The target is a DUF4232 domain-containing protein from Streptomyces.

Target sequence: MSIPAIPPLTIDGPTPSASAQPSPVCPASGMSLVAEEANAAMGLRVMTLKLTNCGGTTRVLNGYPDVRVLDAGRKQLAVEVLHGAADIMTDDRFDAGPVRVALRPGEQAVTGLVWRNTVTDGTPANGAYVSLAPSAGADRLTVPSLIDLGTTGKLGVSAWAHG

Starting binder sequence: DRIREIIELLRRLIKLAGERGNSFLADQITRIMKKVRKGELTPEELQDIIWKIEMLISWAKAEGDEEMVRLLERLLKHFKEEYEEVKRRAAQ

Folding the sequences together gives this model.
């Protein structure tokens, strides 16, 4: 069993061919956010959000991001945002408590979202954006992301970890 | 047939997303194309694709992109027809 060699970095090349393209522009805050495609199994959804320090100074995170889900019109959906997986799933890594994350320029932190898309009664909630402040009071980053919350009304968020 | 028409619409949507500079849309349509090319879609996979297209339509409407809405609605119609056909076959 062998692992293919990683190709050399090219300065003028396009992004890697895999699944996602990173944002080319660094916001004024110095932090950029990418939402990966959710992994799905039997109505459970787990999504990784990657926060990159694209600025020039080290930034420190300790805790949970402040997460909101917005509809296609950018209106905030009524969803209970919980720290950890709560009763949505059992996962020790998702439920790990906060640790200090120091991000040097170019480094990434990760957080996860977990939800179920079950529809029972009422109108399903359909997310089109994730809006995230890396810490309380920080400027918000908003990225497109398809979140099929169904009627469950809950979203679990993991503590920041090194990417 | 319907699969050929779906693939053609997906190609047009990827091109249009590129013209709009909309990498998220291009990525989502590319993922749908990949699922279609892989072969026979289950009813669950079709339901997921239909939901995704409906969300993309809502997004395009919110941005006022009428050309995108028209193409996405045509795509949605084809996937809904495919879903009903696959459901009918599974019930037999």
């Amino acid at each position: 069993m062998s692992i293919p060699a990683i190709p050399p970095l090219t300065i003028d090349g396009p992004t890697p061919s895999a699944s996602a393209q990173p944002s080319p522009v660094c916001p004024a805050s110095g932090m950029s956010l990418v939402a990966e495609e959710a992994n799905a199994a039997m109505g459970l959804r787990v999504m990784t959000l990657k926060l990159t320090n694209c600025g020039g100074t080290t930034r420190v995170l300790n805790g949970y991001p402040d997460v909101r889900v917005l509809d296609a019109g950018r209106k905030q959906l009524a969803v209970e945002v919980l720290h950890g997986a709560a009763d949505i799933m059992t996962d020790d890594r998702f439920d790990a408590g906060p640790v200090r994350v120091a991000l040097r320029p170019g480094e990434q932190a990760v957080t996860g979202l977990v939800w179920r898309n079950t529809v029972t009664d009422g109108t399903p909630a359909n997310g089109a954006y994730v809006s995230l402040a890396p810490s309380a009071g920080a400027d918000r980053l908003t990225v497109p992301s398809l979140i099929d919350l169904g009627t469950t009304g809950k979203l679990g968020v993991s503590a920041w970890a090194h990417g | 047939d319907r699969i050929r028409e779906i693939i053609e619409l997906l190609r047009r949507l990827i091109k249009l997303a590129g013209e709009r500079g909309n990498s998220f849309l291009a990525d989502q349509i590319t993922r749908i194309m990949k699922k279609v090319r892989k072969g026979e879609l289950t009813p669950e996979e079709l339901q997921d694709i239909i939901w995704k297209i409906e969300m993309l339509i809502s997004w395009a409407k919110a941005e006022g992109d009428e050309e995108m809405v028209r193409l996405l609605e045509r795509l949605l119609k084809h996937f809904k027809e495919e879903y009903e056909e696959v459901k009918r076959r599974a019930a037999q």

All structures and binding effects here are computed rather than measured, so they may be mistaken.

## Trial 1

The starting binder is the first parent sequence, the design to beat. Its Q28 hydrogen-bonds to target E37, its K52 forms a salt bridge with that glutamate, and both touch target L146. What do the binder swaps Q28F and K52L do?

Result: The modelled interface deteriorates sharply, and the binder has no reliable placement. Both new side chains are nonpolar, so the target's carboxylate probably loses its partners.

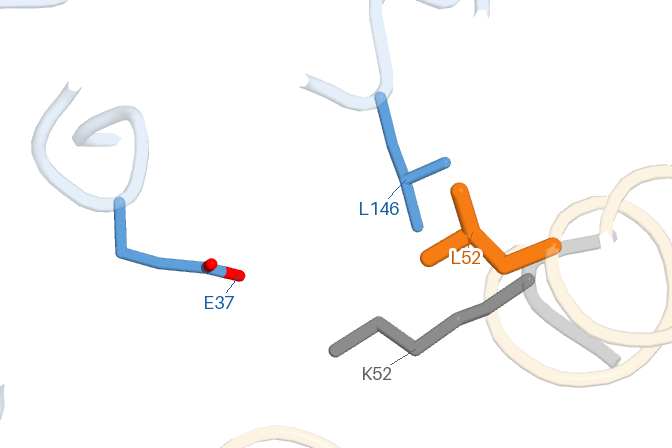
K52L on the parent's pose, with the old side chain gray, the new one orange, and target E37 and L146 blue. Dashes in these pictures mark polar contacts in a single prediction; the text follows the consensus of the predictions, so the two can differ.

## Trial 2

Binder L9 makes no lasting target contact, while W51 hydrogen-bonds to target N126 and lies against N126, L146, I147 and D148. How do L9I and W51N fare?

Result: Predicted binding is about the same, and the parent sequence stays. I9 remains out of contact, and N51 only grazes target N117. The binder shifts and its E44 gains a hydrogen bond to the backbone of target M42, which may offset the lost ring.

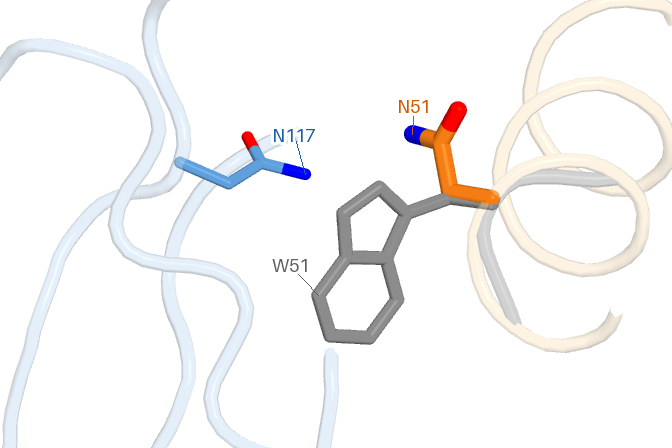
W51N beside target N117, with the old binder laid onto the new pose.

## Trial 3

Binder Q28 and K52 both engage target E37 and L146. What happens when Q28K and K52W move the positive charge from helix 3 to helix 2 and leave a large ring in its place?

Result: The calculation strongly disfavors the pair and finds no dependable pose. A lysine at 28 may be unable to replace the original salt bridge, or the tryptophan may not fit.

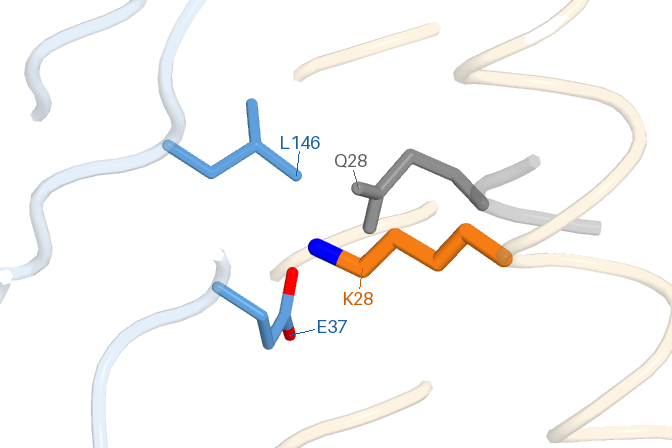
Q28K on the parent's pose, near target E37 and L146.

## Trial 4

In binder helix 3, M55 rests against target N126, A128 and L146, while A62 brushes target A72 and G73. What follows from M55Y and A62T?

Result: By the model, this variant is far less likely to bind, and its position is uncertain. A rigid ring may not fit where flexible methionine does, though the threonine could also contribute.

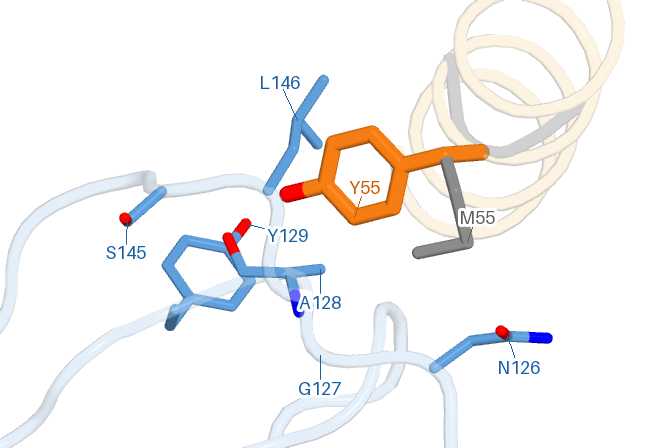
M55Y on the parent's pose, among target residues including N126, A128 and L146.

## Trial 5

Binder R31, in helix 2, forms a salt bridge with target E37. W59, in helix 3, touches and hydrogen-bonds to target Y129. What is the effect of R31N with W59F?

Result: The modelled interface improves, and this becomes the parent sequence. In a shifted pose, N31 hydrogen-bonds to target E37, and F59 meets target A128, Y129, P144 and L146. The smaller ring may settle more easily on this largely nonpolar patch, but neither swap is tested alone.

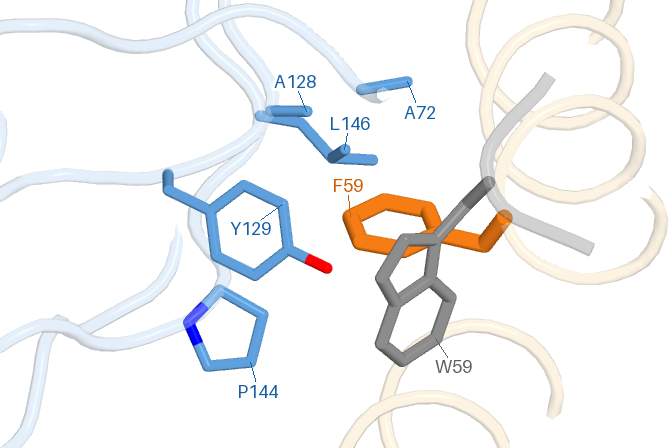
W59F with target A72, A128, Y129, P144 and L146.

## Trial 6

Binder K52 still pairs with target E37 and touches L146, while A62 skims target A72. How does the complex respond to K52P and A62V?

Result: The swaps are predicted to destabilize it severely, leaving no trustworthy pose. Proline removes the charge and tends to disrupt helices, either of which could explain the loss.

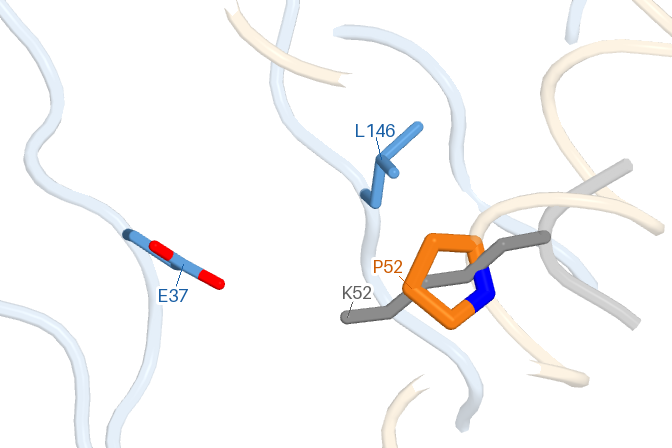
K52P beside target E37 and L146.

## Trial 7

Binder K35 only just reaches target E37, the salt-bridge partner of K52. What if K35Q and K52Q make both lysines neutral but still polar?

Result: The variant is heavily disfavored by the calculation and cannot be placed with confidence. Glutamine suits helices, so lost charge is a plausible cause. All the replacements of K52 so far fit that reading, although each comes with a second swap.

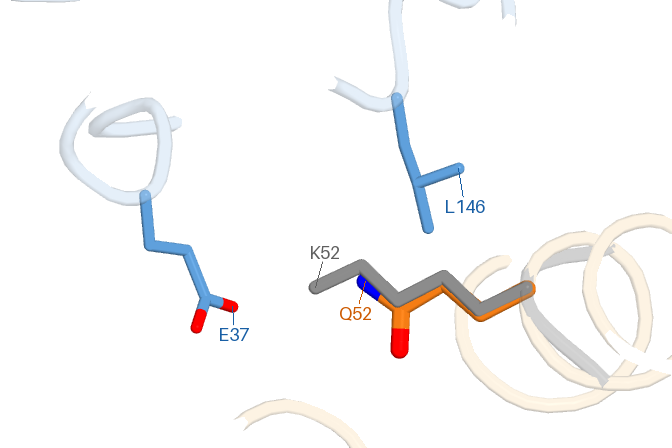
K52Q on the parent's pose, with target E37 and L146.

## Trial 8

Binder F24, in helix 2, covers target P144, S145 and L146, and W51 spans target N126 and L146 through D148. Where do F24Y and W51E lead?

Result: The modelled interface deteriorates greatly, with no clear binding position. Since asparagine is tolerated at 51 in trial 2, repulsion between the new glutamate and target D148 may matter more than losing the ring. The tyrosine's share is unknown.

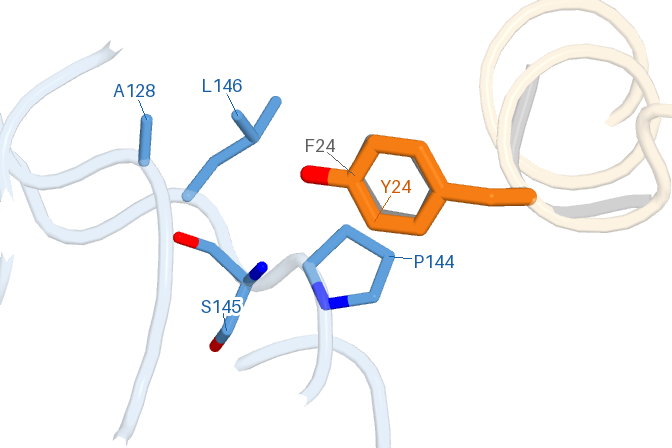
F24Y on the parent's pose, near target A128, P144, S145 and L146.

## Trial 9

In the parent sequence, F24 and Q28 sit a helical turn apart and both touch target L146. What comes of pairing F24Y with Q28G?

Result: Binding becomes much less likely, by the model, and no convincing pose emerges. Glycine removes a contacting side chain and may loosen helix 2, though its effect cannot be separated from the tyrosine's.

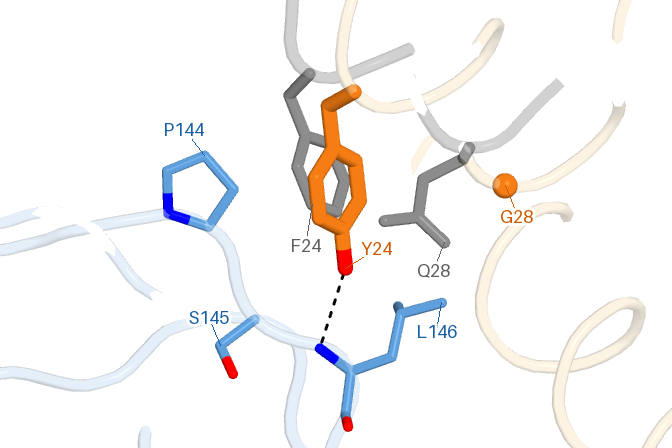
F24Y and Q28G with target P144, S145 and L146.

## Trial 10

Binder K35 lightly touches target E37, E44 grazes target M42 and G43, and W51 lies across target N126 and L146 through D148. How do K35R, E44T and W51T compare with the parent sequence?

Result: The calculation disfavors them. R35 and T44 hold no steady contact, and T51 just reaches target D148. As the binder shifts, its M55 trades target A128 for I147 and D148, and its L56 meets target L146. These gains may compensate for the missing tryptophan less well than the rearrangement in trial 2.

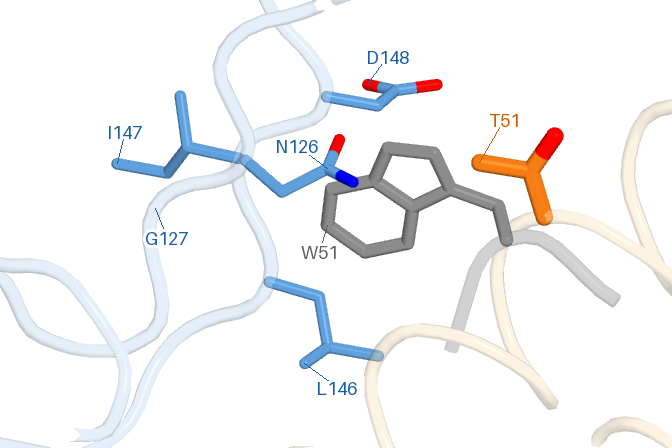
W51T with target N126, G127, L146, I147 and D148.

## Trial 11

Binder Q28 touches target L146, K35 brushes target E37, and F59 sits against target A128, Y129, P144 and L146. What do Q28N, K35H and F59P do together?

Result: They are predicted to destabilize the complex greatly, and the pose is unresolved. Proline is a likely contributor, since it removes the ring and may distort helix 3.

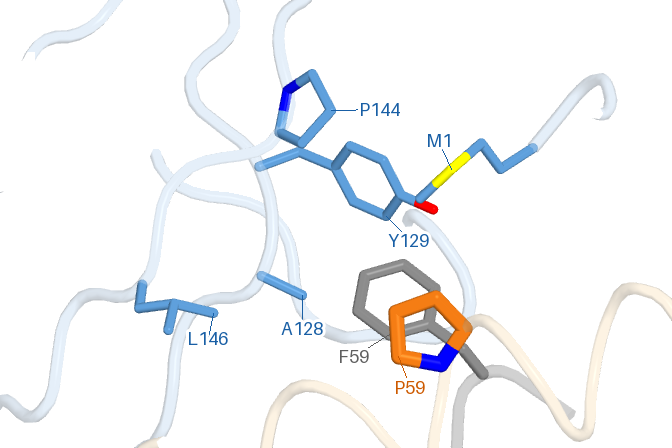
F59P near target A128, Y129, P144 and L146.

## Trial 12

Binder N31 hydrogen-bonds to target E37, D48 forms a salt bridge with target R45 near the like-charged target D148, and M55 touches target N126, A128 and L146. What happens with N31H, D48Y and M55W?

Result: The modelled interface deteriorates badly. H31 scarcely reaches target E37, and Y48 lies against target R45 and L146. W55 hydrogen-bonds to the backbone of target A128 and touches A128 and P144 through L146.

Binder E44 and W51 gain contacts with target M42 and N117 respectively, but F24 loses target S145 and L146, and Q28 also loses L146. The bulky tryptophan may be crowding helix 2 off that surface.

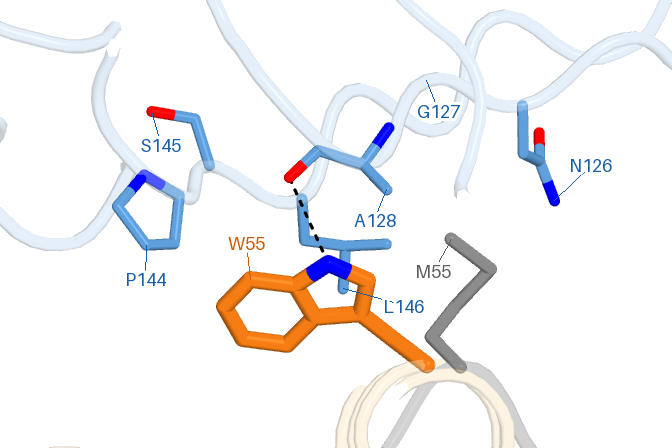
M55W among target N126, G127, A128, P144, S145 and L146.

## Trial 13

Binder E19, in helix 1, has no lasting target contact. Q28 touches target L146, and F59 meets target A128, Y129, P144 and L146. How do E19Q, Q28M and F59I fare?

Result: The variant is more likely to bind, by the model, and becomes the parent sequence. Q19 stays out of contact, M28 rests on target L146, and I59 touches target A72 and A128. The pose shifts, and binder D48 loses its salt bridge to target R45. Methionine may offer the target's leucine a more nonpolar partner of glutamine's length and flexibility, though the credit belongs to the swaps as a group.

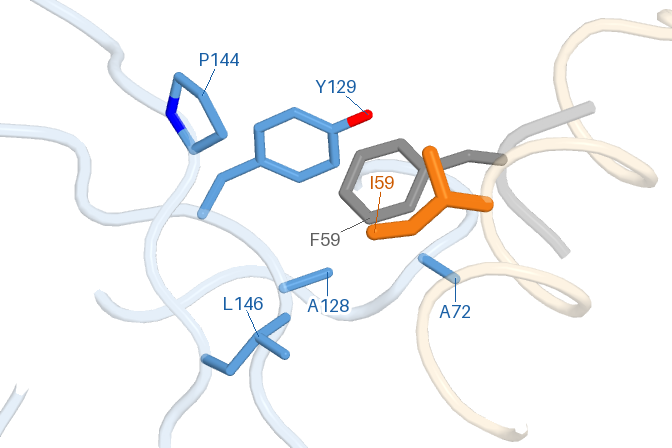
F59I with target A72, A128, Y129, P144 and L146.

## Trial 14

Neither D27, in binder helix 2, nor E44, in helix 3, now touches the target consistently. What is the effect of D27Y and E44L?

Result: The calculation has no real preference, so the parent sequence is kept. In a shifted pose, Y27 lies against target E37 and hydrogen-bonds to its backbone, while L44 stays out of contact. The contacts do not explain the lack of gain.

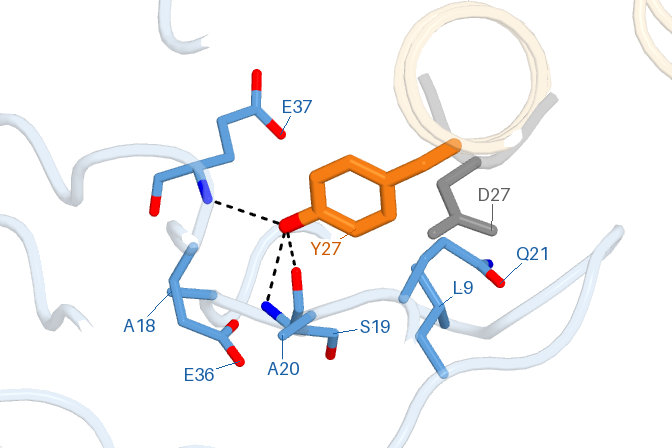
D27Y with nearby target residues, including E36 and E37.

## Trial 15

Binder F24 covers target P144 through L146, M55 touches target N126, A128 and L146, and D48 has no steady partner. What follows from F24L, D48K and M55S?

Result: This set is strongly disfavored by the calculation, with no reliable docking position. Shrinking two nonpolar side chains probably uncovers the surface around target L146, and the charge reversal may add to the cost.

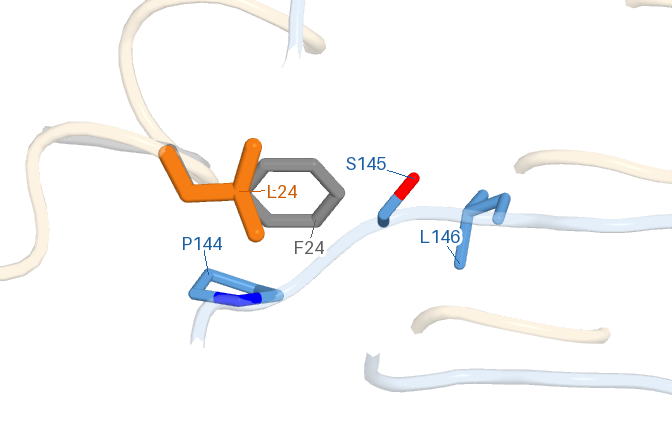
F24L on the parent's pose, with target P144, S145 and L146.

## Trial 16

In binder helix 3, E45 makes no regular target contact and E63 only grazes target Y129. What do E45A and E63W do?

Result: The model makes binding far less likely and gives no secure pose. The old contacts are too slight to explain this, though tryptophan might crowd target Y129.

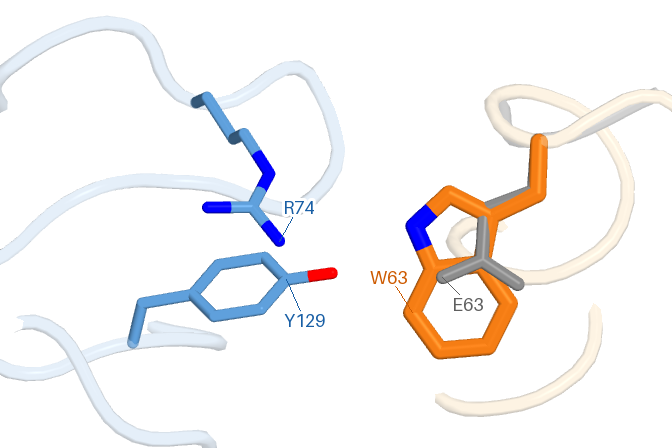
E63W on the parent's pose, near target R74 and Y129.

## Trial 17

Binder D1, at the start of the chain, has no steady target contact, while I59 touches target A72 and A128. How does the complex respond to D1S and I59M?

Result: The swaps are predicted to stabilize it, giving a new parent sequence. The pose shifts, and M59 keeps target A72 and A128 while adding Y129. Its longer, unbranched side chain is the likelier cause, since S1 remains out of contact, but the swaps are not tested separately.

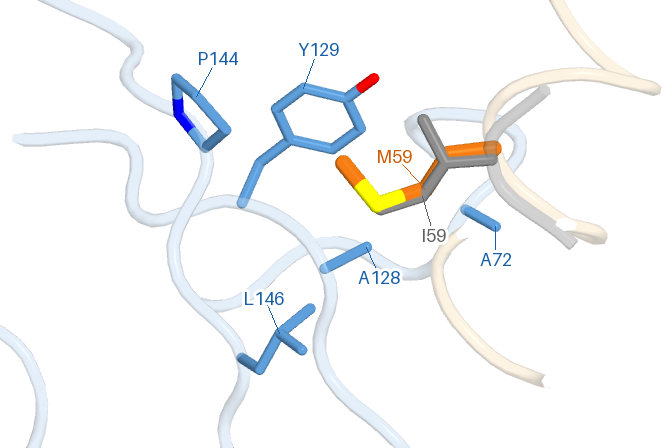
I59M with target A72, A128, Y129, P144 and L146.

## Trial 18

Binder F24 still covers target P144, S145 and L146, and D27 has no lasting contact. What happens with F24Y and D27N?

Result: Predicted binding is essentially unchanged, and the parent sequence stays. In a shifted pose, Y24 keeps the old contacts, adds target A35 and E36, and hydrogen-bonds to the backbone of target L146. N27 grazes target E37, which binder M28 now touches too. Binder E63 gains a salt bridge to target R74 and a hydrogen bond to target Y129.

The new polar contacts may only repay the cost of displacing water. Tyrosine's tolerance here suggests that its partner swaps matter in trials 8 and 9, although the parent sequence differs.

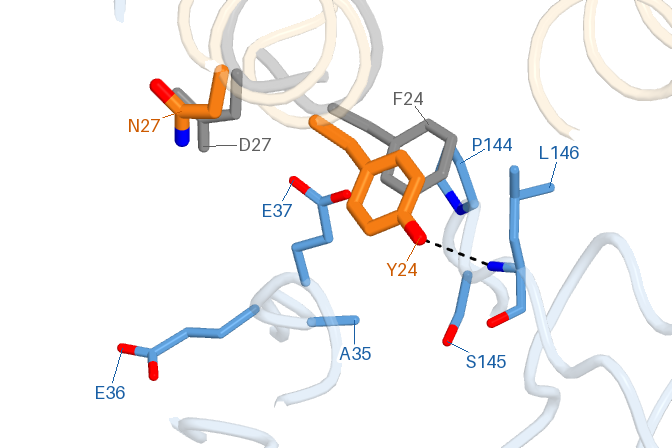
F24Y and D27N near target A35 through E37 and P144 through L146, with the old binder laid onto the new pose.

## The design and its lessons

The best design overall comes from trial 17 and carries D1S, E19Q, Q28M, R31N and W59M relative to the start. The calculation favors it strongly over the starting binder and predicts its interface with confidence.

Final binder sequence: SRIREIIELLRRLIKLAGQRGNSFLADMITNIMKKVRKGELTPEELQDIIWKIEMLISMAKAEGDEEMVRLLERLLKHFKEEYEEVKRRAAQ

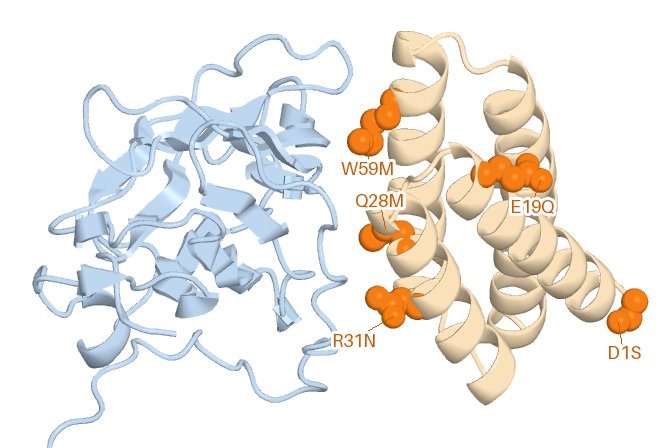
The whole final complex, with the target pale blue, the binder pale orange, and side chains that differ from the start as orange spheres.

The predictions favor a binder whose helices 2 and 3 surround target L146, using F24, M28, W51, K52 and M55. They point to an aromatic ring at 24 and flexible, nonpolar methionines at 28 and 55. Tryptophan at 51 adds broad contact and a hydrogen bond to target N126, although asparagine is tolerated with a shift in pose. At 59, methionine appears well suited to target A72, A128 and Y129. Beside this nonpolar center, the favored designs give target E37 a positive partner at binder position 52 and a hydrogen bond from N31.

The calculation disfavors variants that remove the charge at 52, put a ring or a small polar residue at 55, place glutamate or threonine at 51, or introduce proline or glycine into the contacting helices. Because the swaps always come in groups, each of these preferences is an inference. Extra contacts alone do not ensure better predicted binding, especially when they displace others around target L146.